# Shaping a nanobody against a CBS domain-containing protein

The target is a CBS domain-containing protein from Bacillota, possibly just one domain of it.

Target sequence: MNISFFLTPKKDVVCGLVTSTMRQIIEKMEYHRYTAIPLLDEEGKYVGTITEGDLLWKLKADNCYDSKKLENISLRDVPRHITNVPVSIEANIEDLILASTTQNFVPVVDDQGIFIGIIKRSDIITYCYQLIEGQGLMGKKTSLRAGA

Starting nanobody: QVQLVESGGGLVQAGGSLRLSCAASGRTSSINAMGWFRQAQGKEREFVATILLSGDSTYYTNSVKGRFTISRDDATNTVYLQMNSLKPEDTAIYYCAASLFTNIYMLRSPEGAAYWGQGTQVTVSS

The site joins the target's N-terminal helix and loop (residues 1 to 12) with a mostly helical stretch (120 to 133). The nanobody meets both through CDR3. Numbering is sequential along each chain rather than by an antibody scheme.

All structures here come from a model, and their effects on binding are calculated rather than measured. Each round makes swaps in the template, the best nanobody so far.

## The middle of CDR3 and its flanks

Round 1. The binder's Asn103 hydrogen-bonds to target Thr8, Asp123 and the Phe6 backbone, while its Tyr105 lies against target Pro9 and bonds to Asp12. What does N103L/Y105F do?

Prediction: The calculation strongly disfavors it and finds no reliable binding pose. Both swaps remove polar groups while roughly preserving size, so lost hydrogen bonds are the likely cost.

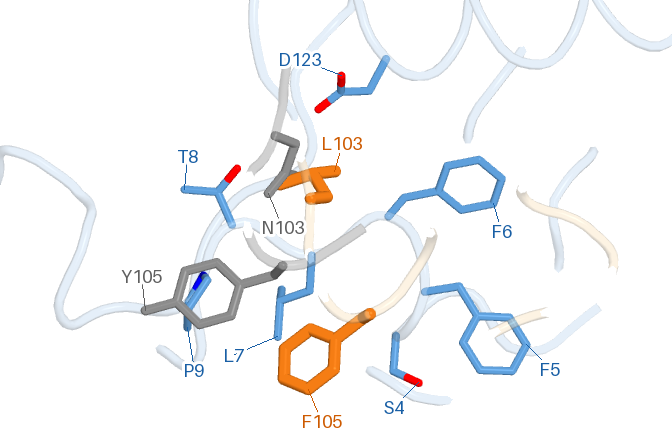
N103L/Y105F near target Phe6, Thr8, Pro9 and Asp123, with old side chains gray, new ones orange and target residues blue. In every panel, a dashed line is a polar contact in that particular model; the description keeps to bonds found in a majority of the models.

Round 2. Leu100 rests on target Thr126, Tyr129 and Gln130, and Ser109 on target Phe5. How does L100K/S109Y fare?

Prediction: The pair is predicted to improve binding and becomes the template. Lys100 forms a salt bridge with target Glu133, Tyr109 lies against Phe5, and binder Thr102 gains a hydrogen bond to target Lys120. Charge pairing, a broader aromatic surface or both may help.

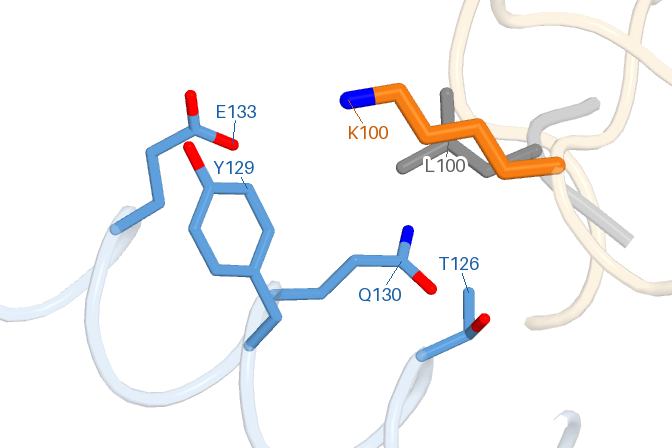
L100K beside target Thr126, Tyr129, Gln130 and Glu133.

Round 3. With Lys100 paired to target Glu133 and Tyr109 on target Phe5, what follows from K100L/Y109L?

Prediction: By the model, binding becomes less likely. The leucines touch Thr126 and Phe5, respectively, but apparently do not make up for losing the salt bridge and the ring.

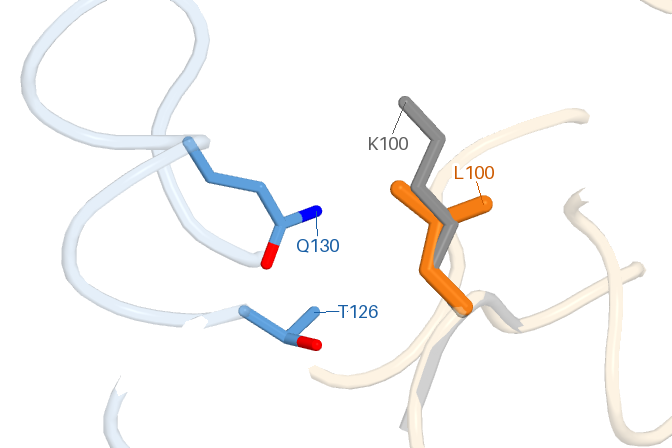
K100L near target Thr126 and Gln130, with the old binder laid onto the new pose.

Round 4. Leu53 in CDR2 has no consistent target contact, whereas Tyr109 meets target Phe5. What about L53S/Y109S?

Prediction: This variant is disfavored. Ser109 still touches Phe5, but binder Tyr105 loses a hydrogen bond that the template makes to target Lys11. That suggests a benefit from tyrosine at 109, though position 53 could act indirectly.

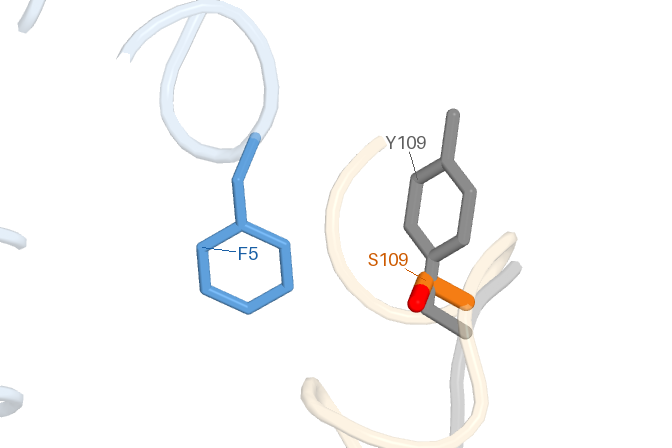
Y109S beside target Phe5.

## The aromatic residues and their neighbors

Round 5. Tyr105 sits against target Pro9 and Asp12, hydrogen-bonding to Lys11 and Asp12, and Tyr109 contacts target Phe5. What happens with Y105L/Y109F?

Prediction: Binding is predicted to be greatly impaired, with no dependable complex. Losing both ring and hydroxyl at 105 seems the bigger disturbance, but the swaps are not tested separately.

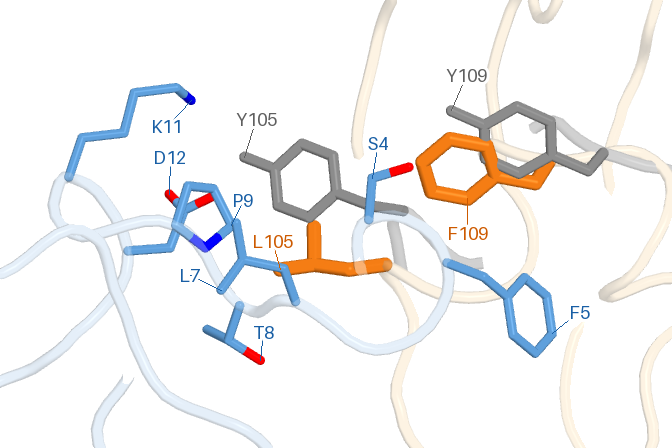
Y105L/Y109F near target Phe5, Pro9, Lys11 and Asp12.

Round 6. Lys100 pairs with target Glu133, and Phe101 nestles among target Phe5, Asp123, Thr126, Tyr127 and Gln130. How does K100L/F101W compare?

Prediction: It is far less likely to bind, by the model, which cannot place it with confidence. Tryptophan may crowd the helix, on top of the lost charge at 100.

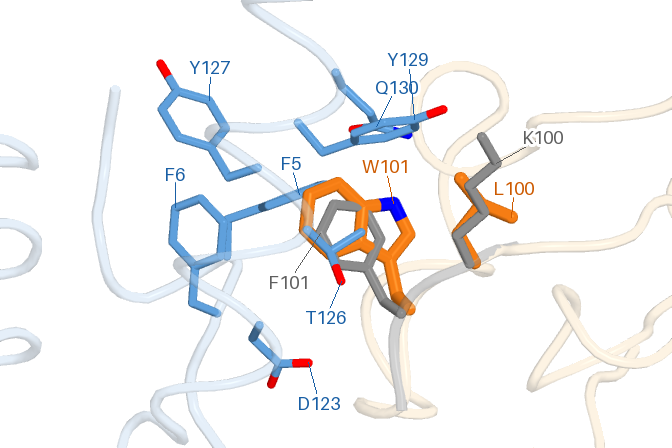
K100L/F101W near target Asp123, Thr126, Tyr127 and Gln130.

Round 7. Phe101 has those same neighbors, and Asn103 bonds to target Thr8 and the backbone of Phe6 and Leu7. What does F101Y/N103M bring?

Prediction: The calculation heavily disfavors it, leaving the pose uncertain. Methionine cannot reproduce the amide's hydrogen bonds, and the added hydroxyl at 101 may lack room.

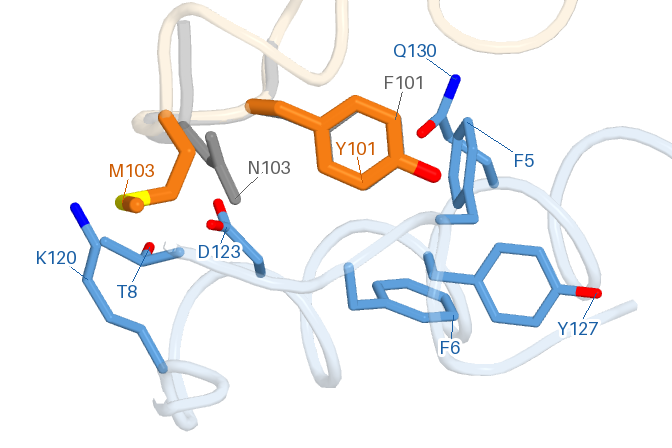
F101Y/N103M laid onto the template's pose, near target Phe6, Thr8, Asp123 and Tyr127.

Round 8. Lys100 reaches target Glu133, while Tyr105 meets target Pro9, Lys11 and Asp12. Where does K100R/Y105G lead?

Prediction: The swaps are expected to impair binding severely, and no convincing arrangement emerges. Arginine keeps the positive charge, so suspicion falls on glycine, which removes a whole side chain and loosens the backbone.

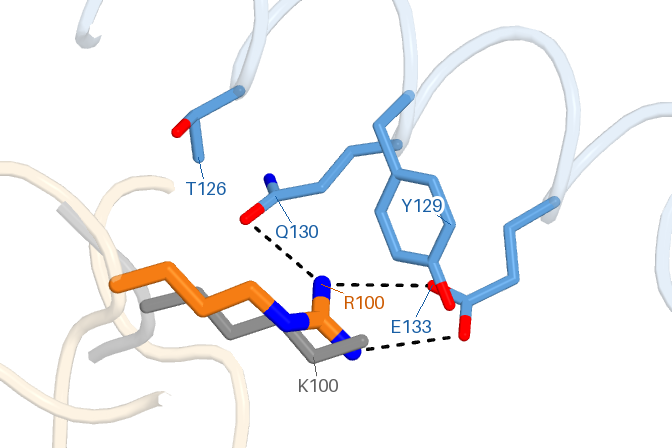
K100R beside target Thr126, Tyr129, Gln130 and Glu133.

## Around the target's N-terminus and Asp123

Round 9. Ile104 makes no lasting target contact, and Glu111 leans on target Phe5. What is the effect of I104M/E111R?

Prediction: The calculation favors it, and both swaps enter the template. Arg111 touches target Met1 as well as Phe5, while Met104 only grazes target Asp12. Arginine's longer reach may help, though neither swap is isolated.

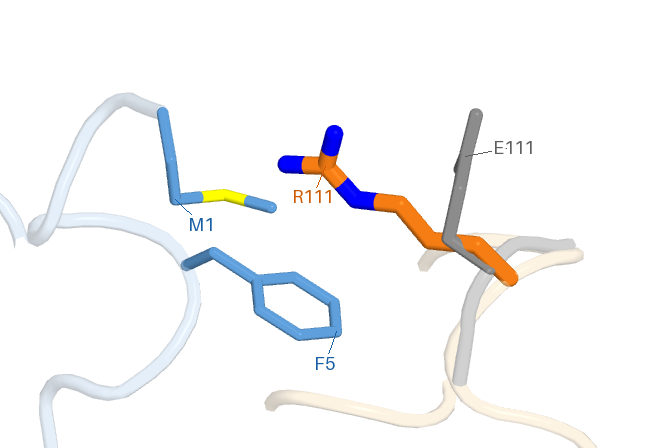
E111R beside target Met1 and Phe5.

Round 10. Tyr105 still engages target Pro9, Lys11 and Asp12, and Ala114 brushes target Gln130. How does Y105D/A114I do?

Prediction: Modelled binding becomes much less likely, without a trustworthy pose. Aspartate gives up the ring and probably repels Asp12, and the bulkier isoleucine could add to the cost.

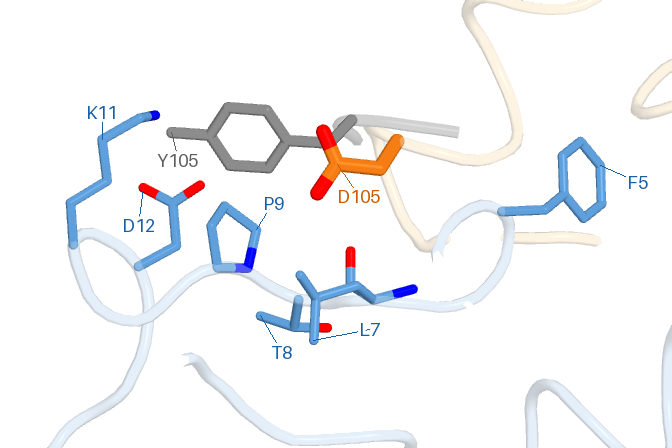
Y105D near target Pro9, Lys11 and Asp12.

Round 11. Thr102 hydrogen-bonds to target Lys120 and Asp123, and Arg111 spans target Met1 and Phe5. What comes of T102F/R111K?

Prediction: Computed binding is about the same, so the template stays. Phe102 keeps a backbone bond to Asp123 and rests on target Ser122, while Lys111 touches only Phe5. New packing may offset the lost side-chain bonds.

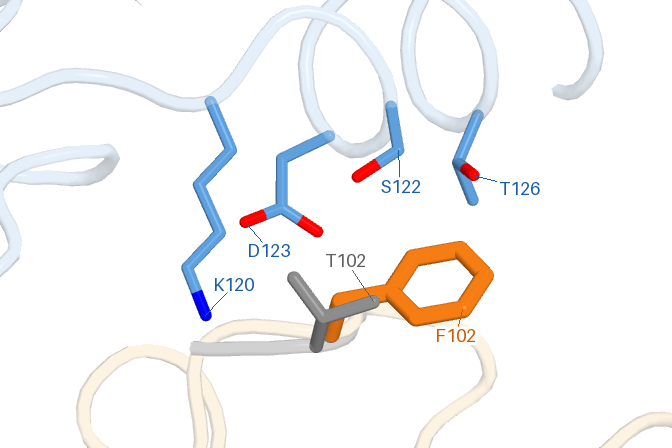
T102F among target Lys120, Ser122, Asp123 and Thr126.

Round 12. Phe101 lies on target Asp123, Thr126, Tyr127 and Gln130, and Gly112 skims target Phe5. What about F101Y/G112E?

Prediction: This pair is strongly disfavored, and the model settles on no clear complex. Tyrosine at 101 is again suspect, but glutamate may also be hard to fit where glycine sits.

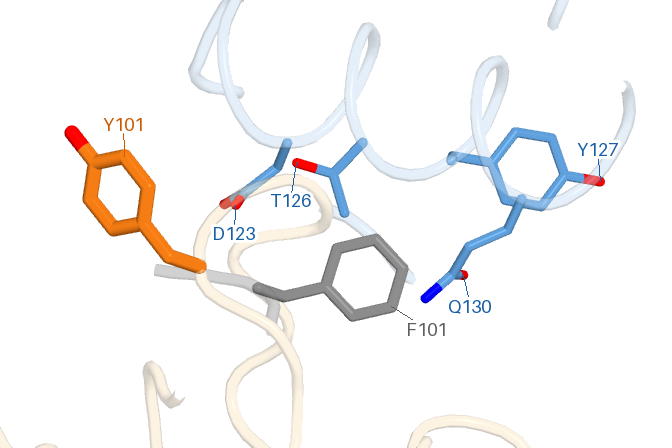
F101Y laid onto the template's pose, near target Asp123, Thr126, Tyr127 and Gln130.

Round 13. Thr102 bonds to target Lys120 and Asp123, and Tyr109 rests on target Phe5. What does T102H/Y109M change?

Prediction: It is predicted to impair binding sharply, with no secure placement. Since phenylalanine is tolerated at 102, bulk alone is a poor explanation. Histidine's polar ring may be mismatched, or the lost aromatic at 109 may matter.

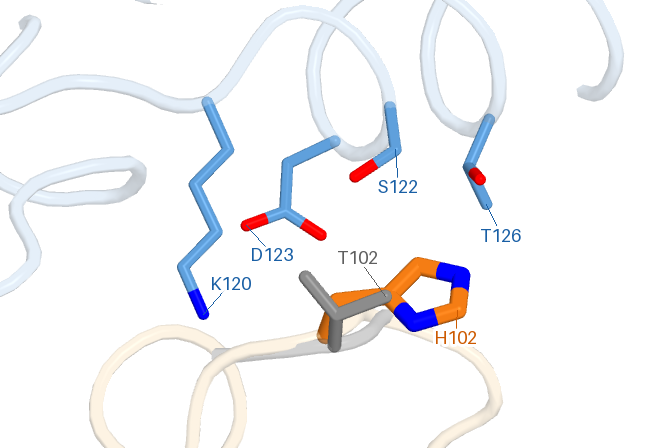
T102H among target Lys120, Ser122, Asp123 and Thr126.

## Along the target's helix and across to its loop

Round 14. In the current template, Lys100 only brushes target Thr126 and Gln130, while Arg111 contacts target Met1 and Phe5. How does K100N/R111L compare?

Prediction: The calculation has no real preference, and the template is kept. Asn100 makes the same faint contacts, Leu111 retains Phe5, and binder Thr102 loses its bond to target Lys120. Neither positive charge appears essential here.

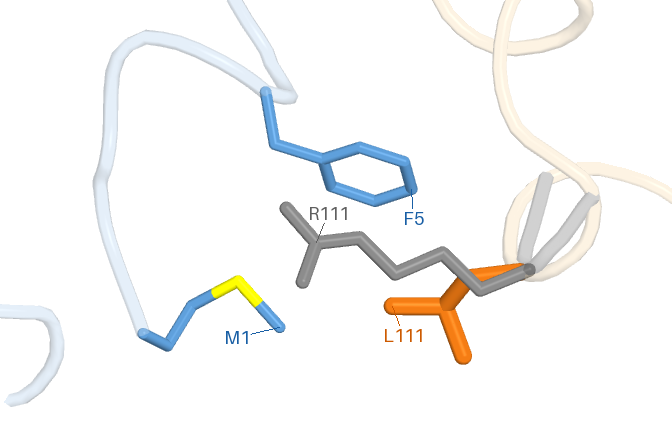
R111L beside target Met1 and Phe5.

Round 15. Leu52 in CDR2 has no regular target partner, and Phe101 covers target Asp123, Thr126, Tyr127 and Gln130. What happens with L52N/F101V?

Prediction: By the model, this design is more likely to bind, and it becomes the template. Val101 touches Thr126 and Tyr127, while Asn52 remains without a steady contact. Binder Ser99 and the Lys100 backbone gain hydrogen bonds to Gln130, and Lys100 meets target Tyr129. Meanwhile, binder Thr102 loses its bond to target Lys120, and both Thr102 and Asn103 lose backbone bonds to Asp123. The smaller valine may let CDR3 resettle along the helix, although Asn52 could contribute indirectly.

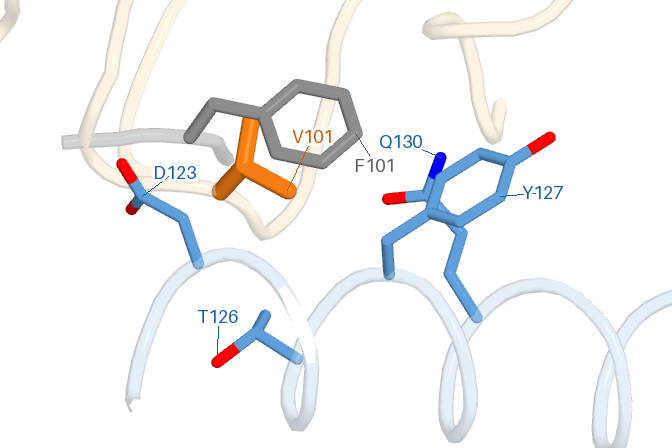
F101V against target Asp123, Thr126, Tyr127 and Gln130.

Round 16. Asn103 bonds to target Thr8, Asp123 and the backbone of Phe6 and Leu7, and Arg111 lies on target Met1 and Phe5. What does N103V/R111M do?

Prediction: A large loss of binding is predicted, with no credible pose. Lysine and leucine are tolerated at 111, so valine's lack of side-chain hydrogen bonds is the likelier cause.

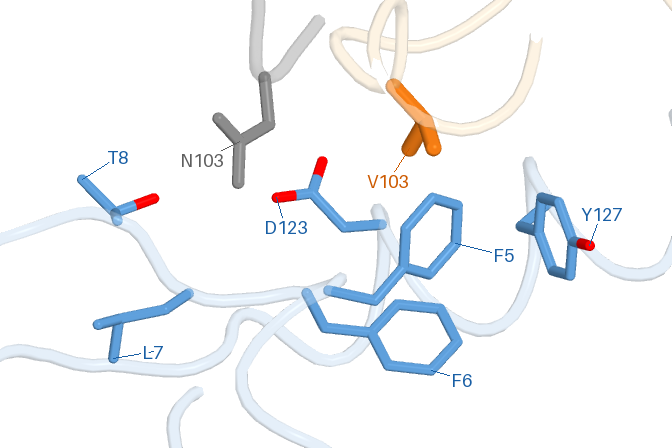
N103V laid onto the template's pose, near target Phe6, Leu7, Thr8 and Asp123.

## The whole interface

The best design comes from round 15 and carries L52N/L100K/F101V/I104M/S109Y/E111R. The calculation favors it far above the starting nanobody and models its interface with confidence.

Final nanobody: QVQLVESGGGLVQAGGSLRLSCAASGRTSSINAMGWFRQAQGKEREFVATINLSGDSTYYTNSVKGRFTISRDDATNTVYLQMNSLKPEDTAIYYCAASKVTNMYMLRYPRGAAYWGQGTQVTVSS

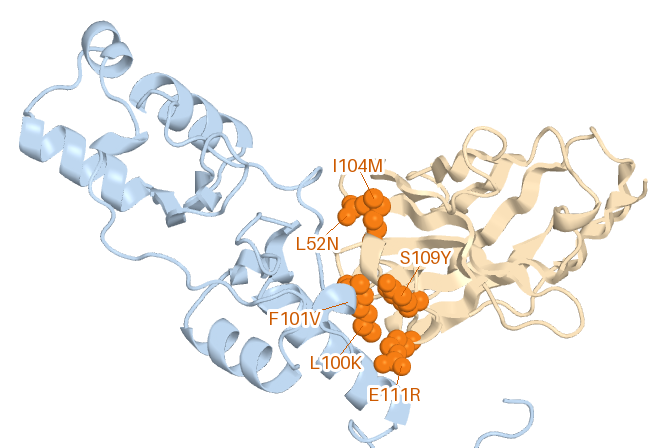
The final complex, with the target pale blue, the binder pale orange and side chains that differ from the start as orange spheres.

The predictions most consistently favor keeping two binder residues: Asn103, whose amide bonds to the target's backbone, Thr8 and Asp123, and Tyr105, which offers a ring to target Pro9 and hydrogen bonds to Lys11 and Asp12. Every variant replacing either is strongly disfavored, though swaps always come in pairs, so individual roles remain inferences.

Against the target's Thr126 and Tyr127, the favored design has a compact, nonpolar valine at 101, with nearby hydrogen bonds to Gln130 and a lysine at 100 that can reach Glu133. Around target Phe5, it has tyrosine at 109, the untested Met106 and arginine at 111. Positions 100, 102 and 111 accept some alternatives.

The predictions argue against nonpolar replacements at 103, any of the tested substitutes for tyrosine at 105, rings larger than phenylalanine at 101, and giving up the aromatic side chain at 109.